# Side-chain swaps in an antibody Fv against a Chromobacteriaceae lipoprotein

The target was a lipoprotein from Chromobacteriaceae, or possibly one domain of it.

Target sequence: MKKLAALAVLPLIACSKFHGETWTATKDMPAFEQANDDLRNPVFTIKQGEACTPLDESVQKVYAYTKVRCSNKEGWVVDDAFQK

Starting Fv, with heavy (HC) and light (LC) chains each numbered sequentially: VH: QVQLVQSGAEVKKPGASVKVSCKASGYTFNYPAIHWVRQAPGQGLEWMGTIGHTSDATNYAQKFQGRVSMTRDTSTSTVYMELSSLRYEDTAVYYCARPGLRFDAEASYLYRLGLAYWGQGTLVTVSS VL: QSVLTQPASVSGSPGQSITISCTGTSSDIGDDDYVSWYQQHPGKAPKLMIYEDSERPSGVSSRFSGSKSGNTASLTISGLQAEDEADYYCFSSDDNDPNVFGGGTKLTVL

Modelled complex:
């Protein structure tokens, strides 16, 4: 029985919990430039049905944020309305 | 649906402390700030303070500074309000409440609703 | 420490319109302050009726409307019904300032 010789796939050193998953927005959500609890100025809107890739998490004093990439835009969401 | 379920009624003696719990359910994101509001018999609503995501994110009304402590247990989605050195005038119904958020995508505006969700209230009676 | 000023009571007959006022200083109710209104029936928790001065939550009757002018917020109830008999509170808050409730108004429907 031959053991598969694993080519060393370099681990992603900045490993997040996320590995290129696709999440689908279930409602329109604002995305923010920073995860800093200032919710006044969204930088773009994620539309219902839009596919996004989760990238990171940040827990702040008032809110917790998920960083997502949707097409060519990145932003932080506070309202986790995705089908995963 | 979002629900806030509080611990049951308490009877305490003057000088004691009380710790009221407020368990949040019905949503999957990290919960926003929780406010505590009390109402003495026949009186109006009195804001006591707010706790955010972490236990060190608190803002207390000056009247309660030094007697109130708000904490949270994220593993159970529960916040606590502890009021110490109880007096007869602390007899009240204690409510937890949560602000709401509503996004208007056409306007690109996040509305910060007032206290949209309320617990059922916890009667604390201070009696000798 | 400040309490927003509301009339202690108001009354009206079924079908009438009534208005409950909520007055503060410019620091309590100004351009930067958001006013919300709460209805409370005896023995029940308060219910949000109006937020951000004039916006109505889903499920709240269009008979309820809010406005703000100067340092006074107003709640108007049109087509008054017996079930509207309750206590009403205004609440003023902004992003960084302490929260303030009004003293409350008892509405009686005669």
């Amino acid at each position: 029985m031959k053991k598969l010789a694993a080519l060393a796939v370099l681990p992603l050193i900045a490993c997040s919990k996320f590995h290129g998953e696709t999440w689908t927005a279930t409602k329109d959500m604002p995305a923010f430039e920073q995860a800093n609890d200032d919710l006044r100025n969204p930088v773009f809107t994620i539309k219902q049905g839009e596919a996004c890739t989760p990238l990171d998490e940040s827990v702040q004093k008032v809110y917790a944020y998920t960083k997502v990439r949707c097409s060519n835009k990145e932003g932080w969401v506070v309202d986790d309305a995705f089908q995963k | 649906q979002v629900q806030l379920v509080q611990s049951g009624a308490e009877v305490k003696k003057p000088g004691a402390s009380v710790k009221v719990s407020c368990k949040a359910s019905g949503y999957t994101f990290n919960y926003p700030a929780i406010h505590w509001v009390r109402q003495a018999p026949g009186q109006g609503l009195e804001w006591m303070g707010t706790i955010g995501h972490t236990s060190d994110a608190t803002n207390y009304a000056q009247k309660f500074q030094g007697r109130v402590s708000m904490t949270r247990d994220t593993s159970t989605s529960t916040v606590y309000m502890e009021l110490s050195s109880l007096r007869y005038e602390d007899t009240a119904v204690y409510y937890c409440a949560r602000p709401g958020l509503r996004f208007d995508a056409e306007a690109s505006y996040l509305y910060r609703l007032g206290l949209a969700y309320w617990g059922q209230g916890t009667l604390v009676t201070v009696s000798s | 420490q400040s309490v927003l000023t509301q009339p202690a009571s108001v009354s009206g007959s079924p079908g009438q319109s009534i208005t409950i006022s909520c007055t503060g200083t410019s620091s309590d109710i100004g351009d930067d302050d958001y006013v919300s209104w709460y209805q409370q029936h005896p023995g029940k928790a308060p219910k949000l009726m109006i937020y951000e001065d004039s916006e109505r939550p889903s499920g709240v009757s269009s008979r309820f409307s809010g406005s703000k002018s100067g340092n006074t917020a107003s709640l108007t109830i049109s087509g008054l019904q017996a079930e509207d008999e309750a206590d009403y509170y205004c609440f003023s808050s902004d992003d960084n300032d302490p929260n303030v409730f009004g003293g409350g108004t008892k509405l009686t429907v005669l």

All structures and binding effects described here were predicted by computation, and none was measured.

## HC F103L + L110W

With HC F103L + L110W, the variant was expected to be a weaker binder than the starting design. In CDR-H3, HC Phe103 had rested on target Asp28, Met29, Pro30 and Thr45, and HC Leu110 on target Pro30, Phe32 and Leu39. The variant could not be placed reliably. Shrinking one side chain or enlarging the other may have spoiled the fit around target Pro30.

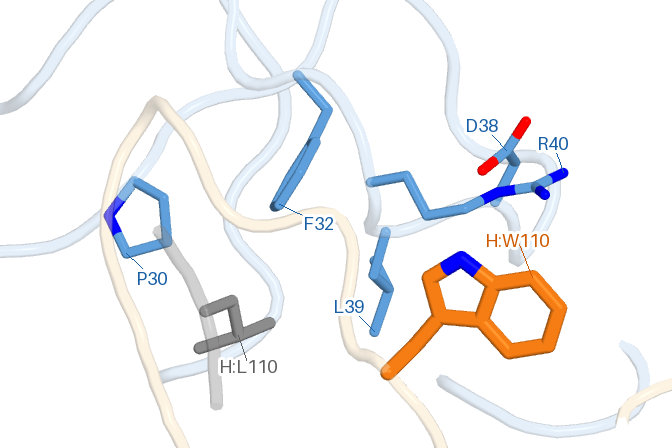
HC L110W laid onto the earlier pose, with the old side chain gray, the new one orange and target Pro30, Phe32, Asp38, Leu39 and Arg40 blue. Each close-up shows one of several predicted models, with close polar atoms joined by dashes; the text counts only contacts that most of the models share.

## HC Y31D

HC Y31D left expected binding about the same. Neither tyrosine nor aspartate at this CDR-H1 position kept a steady contact with the target, and the starting design remained the current lead.

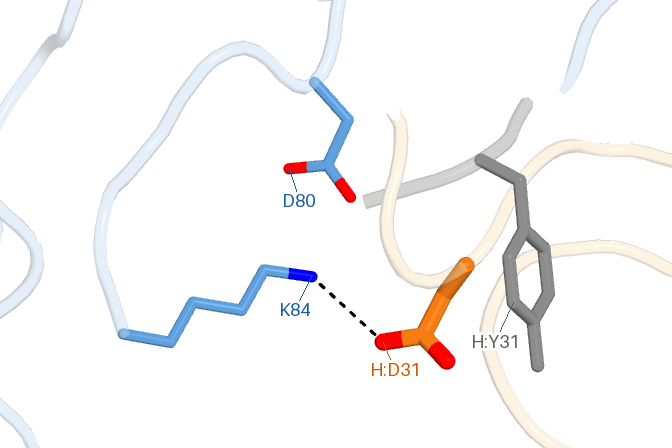
HC Y31D near target Asp80 and Lys84, with the old binder laid onto the new pose.

## HC L110I

HC L110I was expected to give a weaker binder. Leucine had lain against target Pro30, Phe32 and Leu39, whereas isoleucine yielded no dependable pose. The two are equal in size and both hydrophobic, so this patch probably depended on side-chain shape.

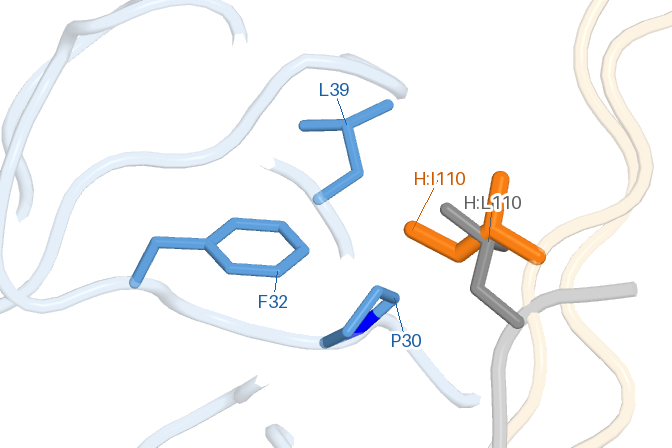
HC L110I beside target Pro30, Phe32 and Leu39.

## HC F29N + F103S + L110F

The prediction for HC F29N + F103S + L110F was a weaker binder, with an uncertain pose. HC Phe29 in CDR-H1 had made no steady contact, but HC Phe103 and Leu110 had both touched target Pro30. Removing the ring at HC 103 or adding one at HC 110 could have disturbed that packing, though the effects were not separated.

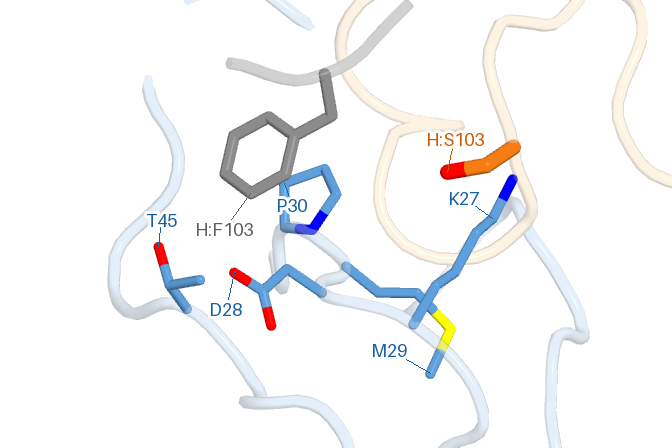
HC F103S laid onto the earlier pose, with target Lys27, Asp28, Met29, Pro30 and Thr45.

## HC N30Y

The HC N30Y variant was expected to bind about as well as the current lead and was not kept. The CDR-H1 asparagine had no lasting target contact, and tyrosine only grazed target Ala64, apparently too lightly to matter.

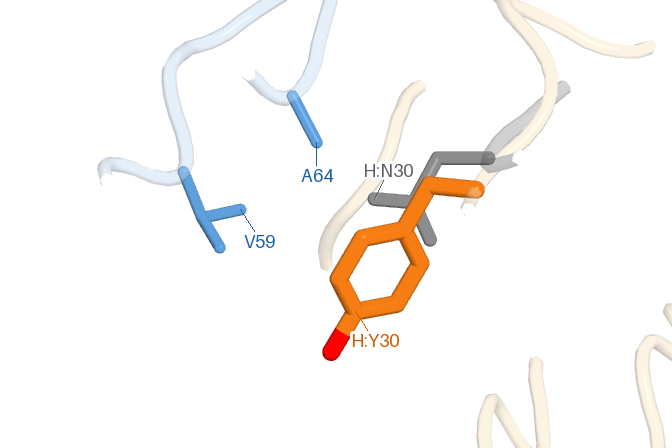
HC N30Y near target Val59 and Ala64.

## HC G52R + L101H + L110K

HC G52R + L101H + L110K was expected to be a weaker binder. HC Gly52 in CDR-H2 had no steady partner, while HC Leu101 had leaned on target Tyr63 and HC Leu110 on the patch around target Phe32. No trustworthy pose emerged. Burying a charged lysine in that nonpolar patch was one plausible cost, but either of the other swaps could have contributed.

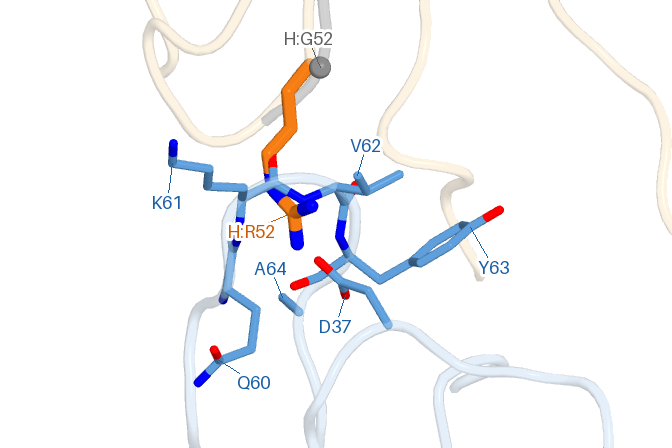
HC G52R laid onto the earlier pose, with target Asp37 and Gln60 through Ala64.

## HC A105V + A107N + Y111T

Together, the CDR-H3 swaps HC A105V + A107N + Y111T were expected to make a weaker binder. Only HC Ala105 had steadily touched the target, at Asp28. The variant's placement was unresolved, so the contacts did not explain the loss.

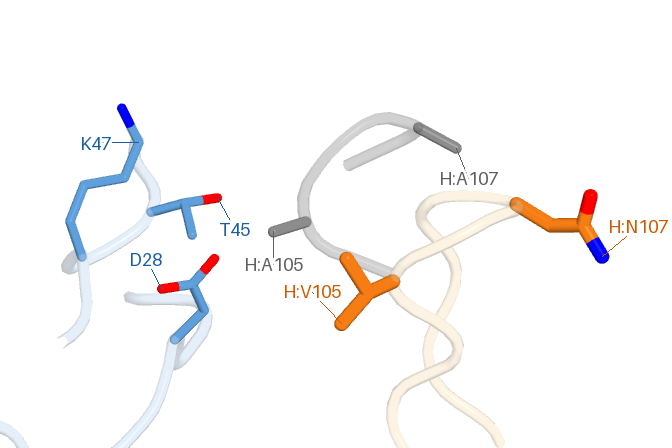
HC A105V and A107N with target Asp28, Thr45 and Lys47.

## HC G52F

HC G52F was expected to be a much stronger binder and became the current lead. Where glycine had made no steady contact, phenylalanine packed against target Lys61 and Val62. The pose shifted, bringing HC Thr54 onto target Ala64, while HC Ser55 met target Lys61 and hydrogen-bonded to its backbone. The ring probably filled empty space beside the valine and the nonpolar stem of the lysine.

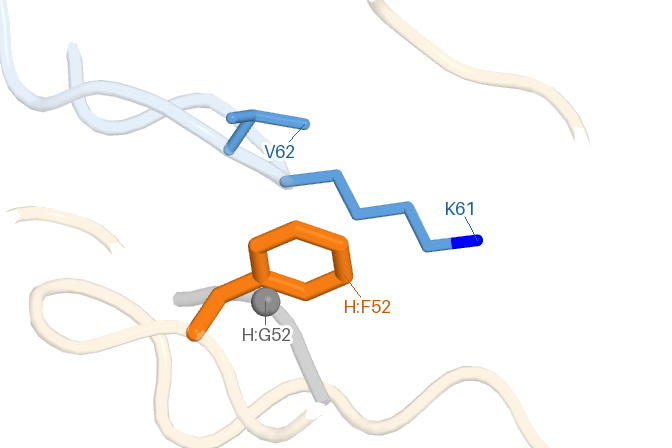
HC G52F beside target Lys61 and Val62.

## HC N30T + P99R + F103Y

Adding HC N30T + P99R + F103Y was expected to give a stronger binder, and this variant became the current lead. In CDR-H3, HC Arg99 reached target Val62 and Tyr63, which proline had not engaged. HC Tyr103 kept the old ring's packing and added a hydrogen bond to target Thr45, while HC Thr30 just brushed target Asp79.

The pose moved again, and HC Thr54 and Ser55 lost their recent contacts. The CDR-H3 gains plausibly outweighed that loss, although no single swap could be credited.

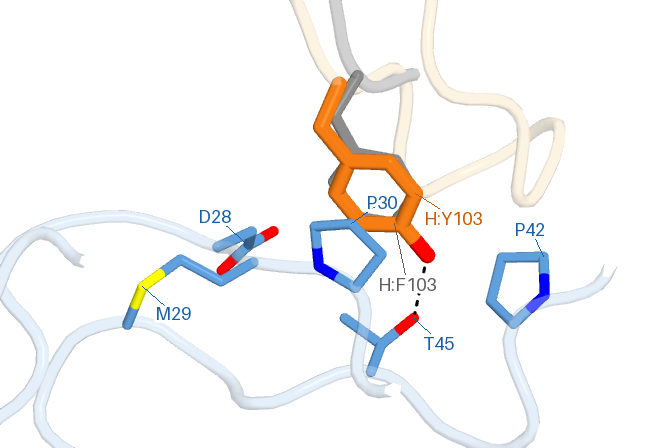
HC F103Y with target Asp28, Met29, Pro30, Pro42 and Thr45.

## HC R99E

A weaker binder was expected from HC R99E. Glutamate did not maintain arginine's contacts with target Val62 and Tyr63. As the pose shifted, HC Leu110 left target Phe32, though HC Thr54 regained target Ala64. Arginine's reach and flat, positive tip may have suited the tyrosine ring better than a shorter acid did.

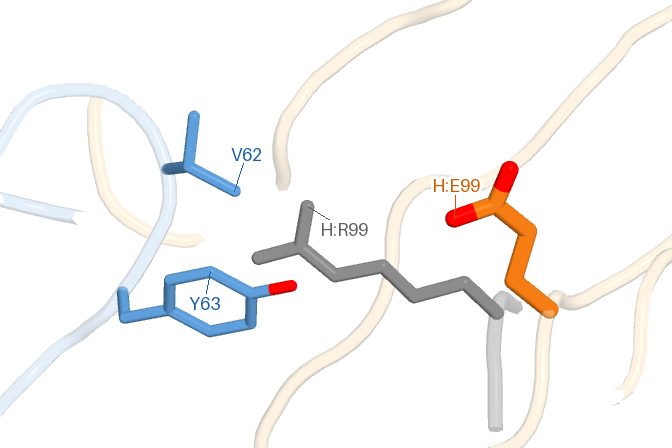
HC R99E beside target Val62 and Tyr63.

## HC F52L + R99V + R112T

HC F52L + R99V + R112T was expected to be a much weaker binder. HC Phe52 had contacted target Val62, HC Arg99 had covered target Val62 and Tyr63, and HC Arg112 in CDR-H3 had skimmed that tyrosine. The variant found no reliable pose. Each swap shortened a side chain facing the same target loop, perhaps leaving it poorly held.

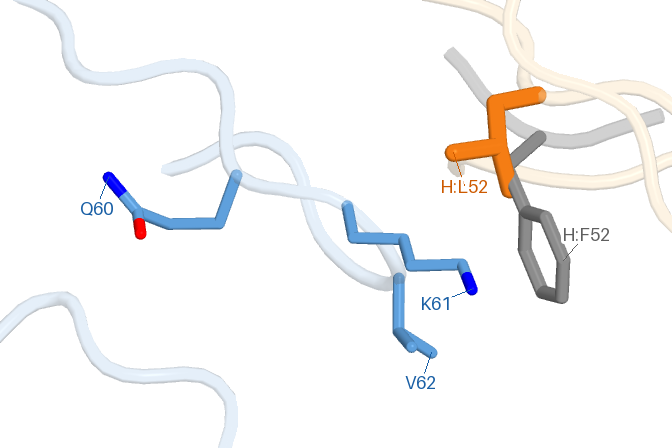
HC F52L laid onto the earlier pose, with target Gln60, Lys61 and Val62.

## HC A57R + HC S108L + LC D95Q

For HC A57R + HC S108L + LC D95Q, the expectation was a much weaker binder. HC Arg57 in CDR-H2 newly met target Val59, Gln60 and Lys61, hydrogen-bonding to the Gln60 backbone. HC Leu108 in CDR-H3 firmed up a faint contact with target Pro42, and LC Gln95 in CDR-L3 traded a light touch on target Val62 for packing against target Asp37.

Elsewhere, HC Thr54 gained target Ala64 and HC Ala105 lost target Asp28. These changes were mostly gains and did not explain the outcome.

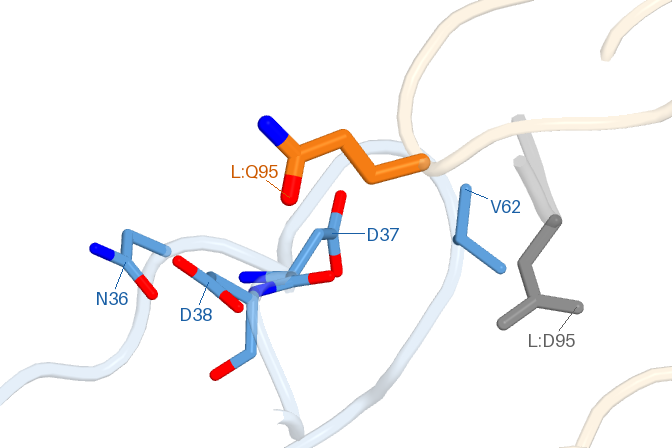
LC D95Q with target Asn36, Asp37, Asp38 and Val62, the old binder laid onto the new pose.

## HC Y103S

HC Y103S alone was expected to make a much weaker binder, and its pose was uncertain. Tyrosine had covered target Asp28, Met29, Pro30 and Thr45 and hydrogen-bonded to the threonine. Serine retained a hydroxyl but presumably lacked both the surface to pack there and the length to form that bond.

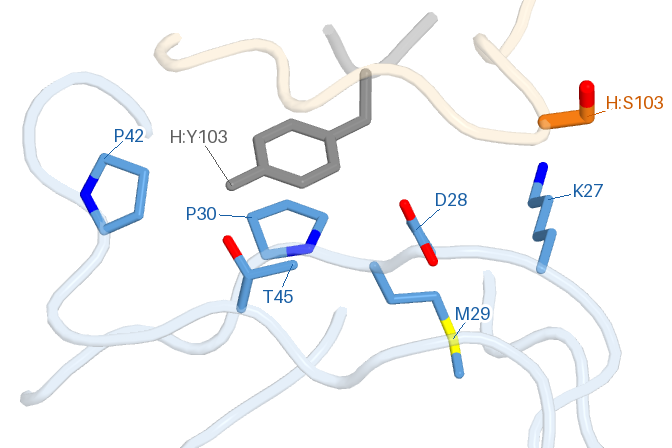
HC Y103S laid onto the earlier pose, with target Lys27 through Pro30, Pro42 and Thr45.

## HC F52G + Y103F

The double reversion HC F52G + Y103F was expected to be a much weaker binder. HC Gly52 gave up the packing on target Val62 and only grazed target Val59 and Ala64. HC Phe103 kept its neighbors but lost the hydrogen bond to target Thr45. The shifted pose also put LC Asp95 near target Asp38, a likely repulsion. The result agreed with the earlier gain from HC Phe52 but did not isolate the value of the tyrosine hydroxyl.

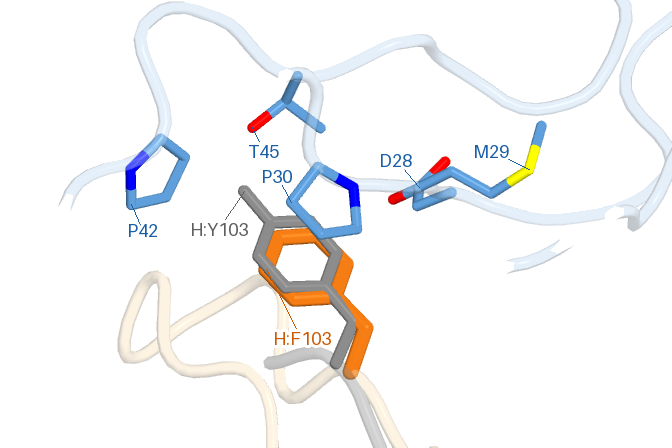
HC Y103F with target Asp28, Met29, Pro30, Pro42 and Thr45.

## LC N96D

With LC N96D in CDR-L3, the Fv was expected to be a weaker binder. Both side chains made only glancing contact with target Lys61, so the contacts offered no explanation. An added negative charge may have been unfavorable given target Asp37 and Asp38 in the site.

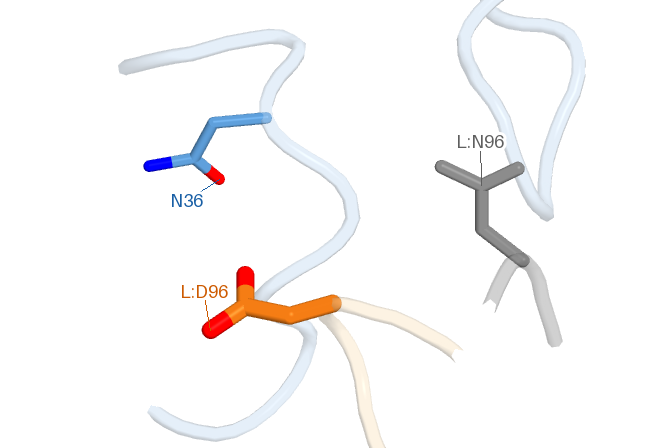
LC N96D near target Asn36, with the old binder laid onto the new pose.

## HC F29S + T54I

HC F29S + T54I was expected to be a stronger binder and took over as the current lead. HC 29 had no steady contact before or after. Unlike threonine in the preceding lead, HC Ile54 packed against target Glu57, Ala64 and Tyr65. HC Tyr31 also gained a hydrogen bond to the target Ala64 backbone and contact with target Val78. The larger nonpolar side chain probably suited these strands, though HC Ser29 could have helped by rearranging CDR-H1.

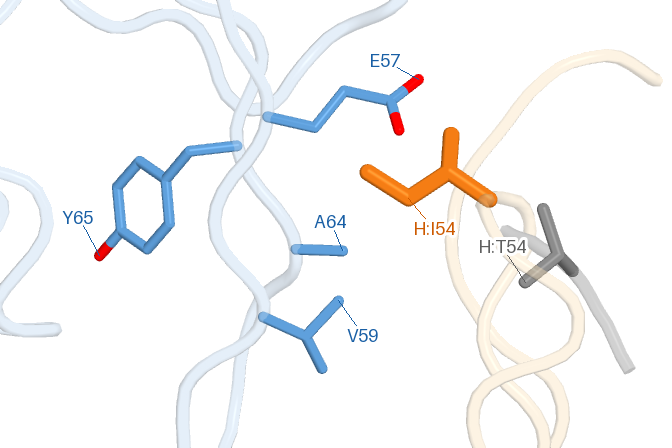
HC T54I with target Glu57, Val59, Ala64 and Tyr65, the old binder laid onto the new pose.

## HC H53Y + Y103W

A much weaker binder was expected from HC H53Y + Y103W. HC His53 in CDR-H2 had rested on target Asp80, but tyrosine found no steady partner. HC Trp103 kept the old packing and extended to target Pro42, yet lost the hydrogen bond to target Thr45.

In the altered pose, HC Phe52 exchanged target Val59 for Lys61, which HC Ser55 also engaged, and HC Tyr31 lost target Ala64 and Val78. Either larger ring might have forced this rearrangement.

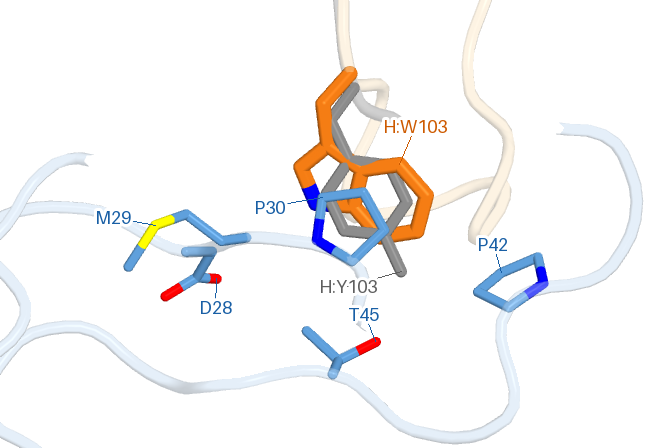
HC Y103W with target Asp28, Met29, Pro30, Pro42 and Thr45.

## HC S55L + D56A

Expected binding was essentially unchanged by HC S55L + D56A, and the current lead stayed. In CDR-H2, HC Leu55 replaced serine's hydrogen bond to target Glu57 with packing on target Glu57 and Val59, while HC 56 remained without steady contact. HC Ser29 and Thr30 gained hydrogen bonds to the target Phe82 backbone and target Asp80, respectively, as HC Tyr31 lost its contacts. The trades appeared to cancel.

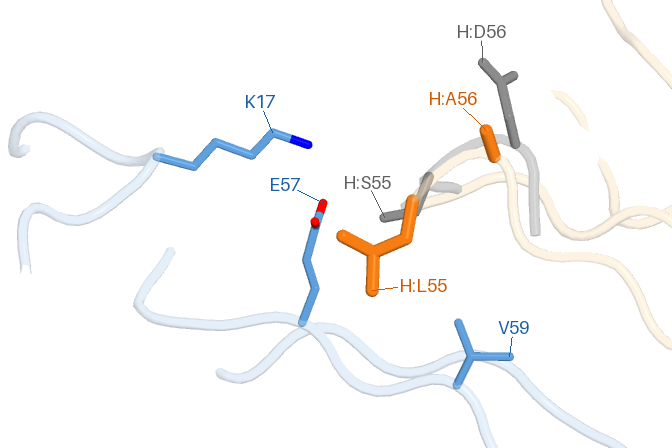
HC S55L and D56A with target Lys17, Glu57 and Val59.

## The final design

The best design carried HC F29S + N30T + G52F + T54I + P99R + F103Y and an unchanged LC. It was expected to be a much stronger binder than the start, and its interface was modelled with confidence.

Final sequence: VH: QVQLVQSGAEVKKPGASVKVSCKASGYTSTYPAIHWVRQAPGQGLEWMGTIFHISDATNYAQKFQGRVSMTRDTSTSTVYMELSSLRYEDTAVYYCARRGLRYDAEASYLYRLGLAYWGQGTLVTVSS VL: QSVLTQPASVSGSPGQSITISCTGTSSDIGDDDYVSWYQQHPGKAPKLMIYEDSERPSGVSSRFSGSKSGNTASLTISGLQAEDEADYYCFSSDDNDPNVFGGGTKLTVL

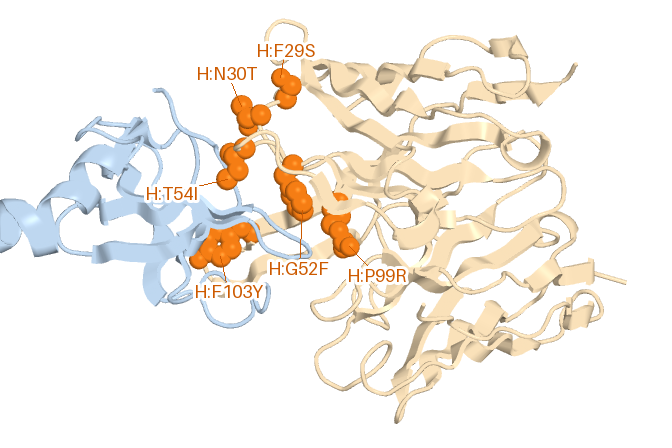
The final complex, with the target pale blue, the binder pale orange and side chains that differ from the start as orange spheres.

## What the predictions favored

Around target Pro30, the predictions favored tyrosine at HC 103, packing across target Asp28 to Pro30 and hydrogen-bonding to target Thr45, and leucine at HC 110 against target Pro30, Phe32 and Leu39. Along target Glu57 to Tyr65, they favored an aromatic phenylalanine at HC 52, a long, positive arginine at HC 99 and a nonpolar isoleucine at HC 54, the last tested only alongside HC Ser29.

Supporting contacts included HC Tyr31 with target Ala64 and Val78, HC His53 with target Asp80, HC Leu101 with target Tyr63, and HC Arg112 with target Asp38 and Leu39. LC Asp32 formed a salt bridge with target Arg40, and LC Asn96 and Pro98 met target Lys61.

Single swaps argued against serine at HC 103, isoleucine at HC 110 and acids at HC 99 or LC 96. Combined swaps cautioned, less directly, against shrinking HC 52, placing leucine or tryptophan at HC 103, and putting bulky or charged residues at HC 110. Extra contacts alone did not ensure stronger predicted binding, and the favored designs filled the space beside target Val62 and Ala64 while preserving the fit around target Pro30.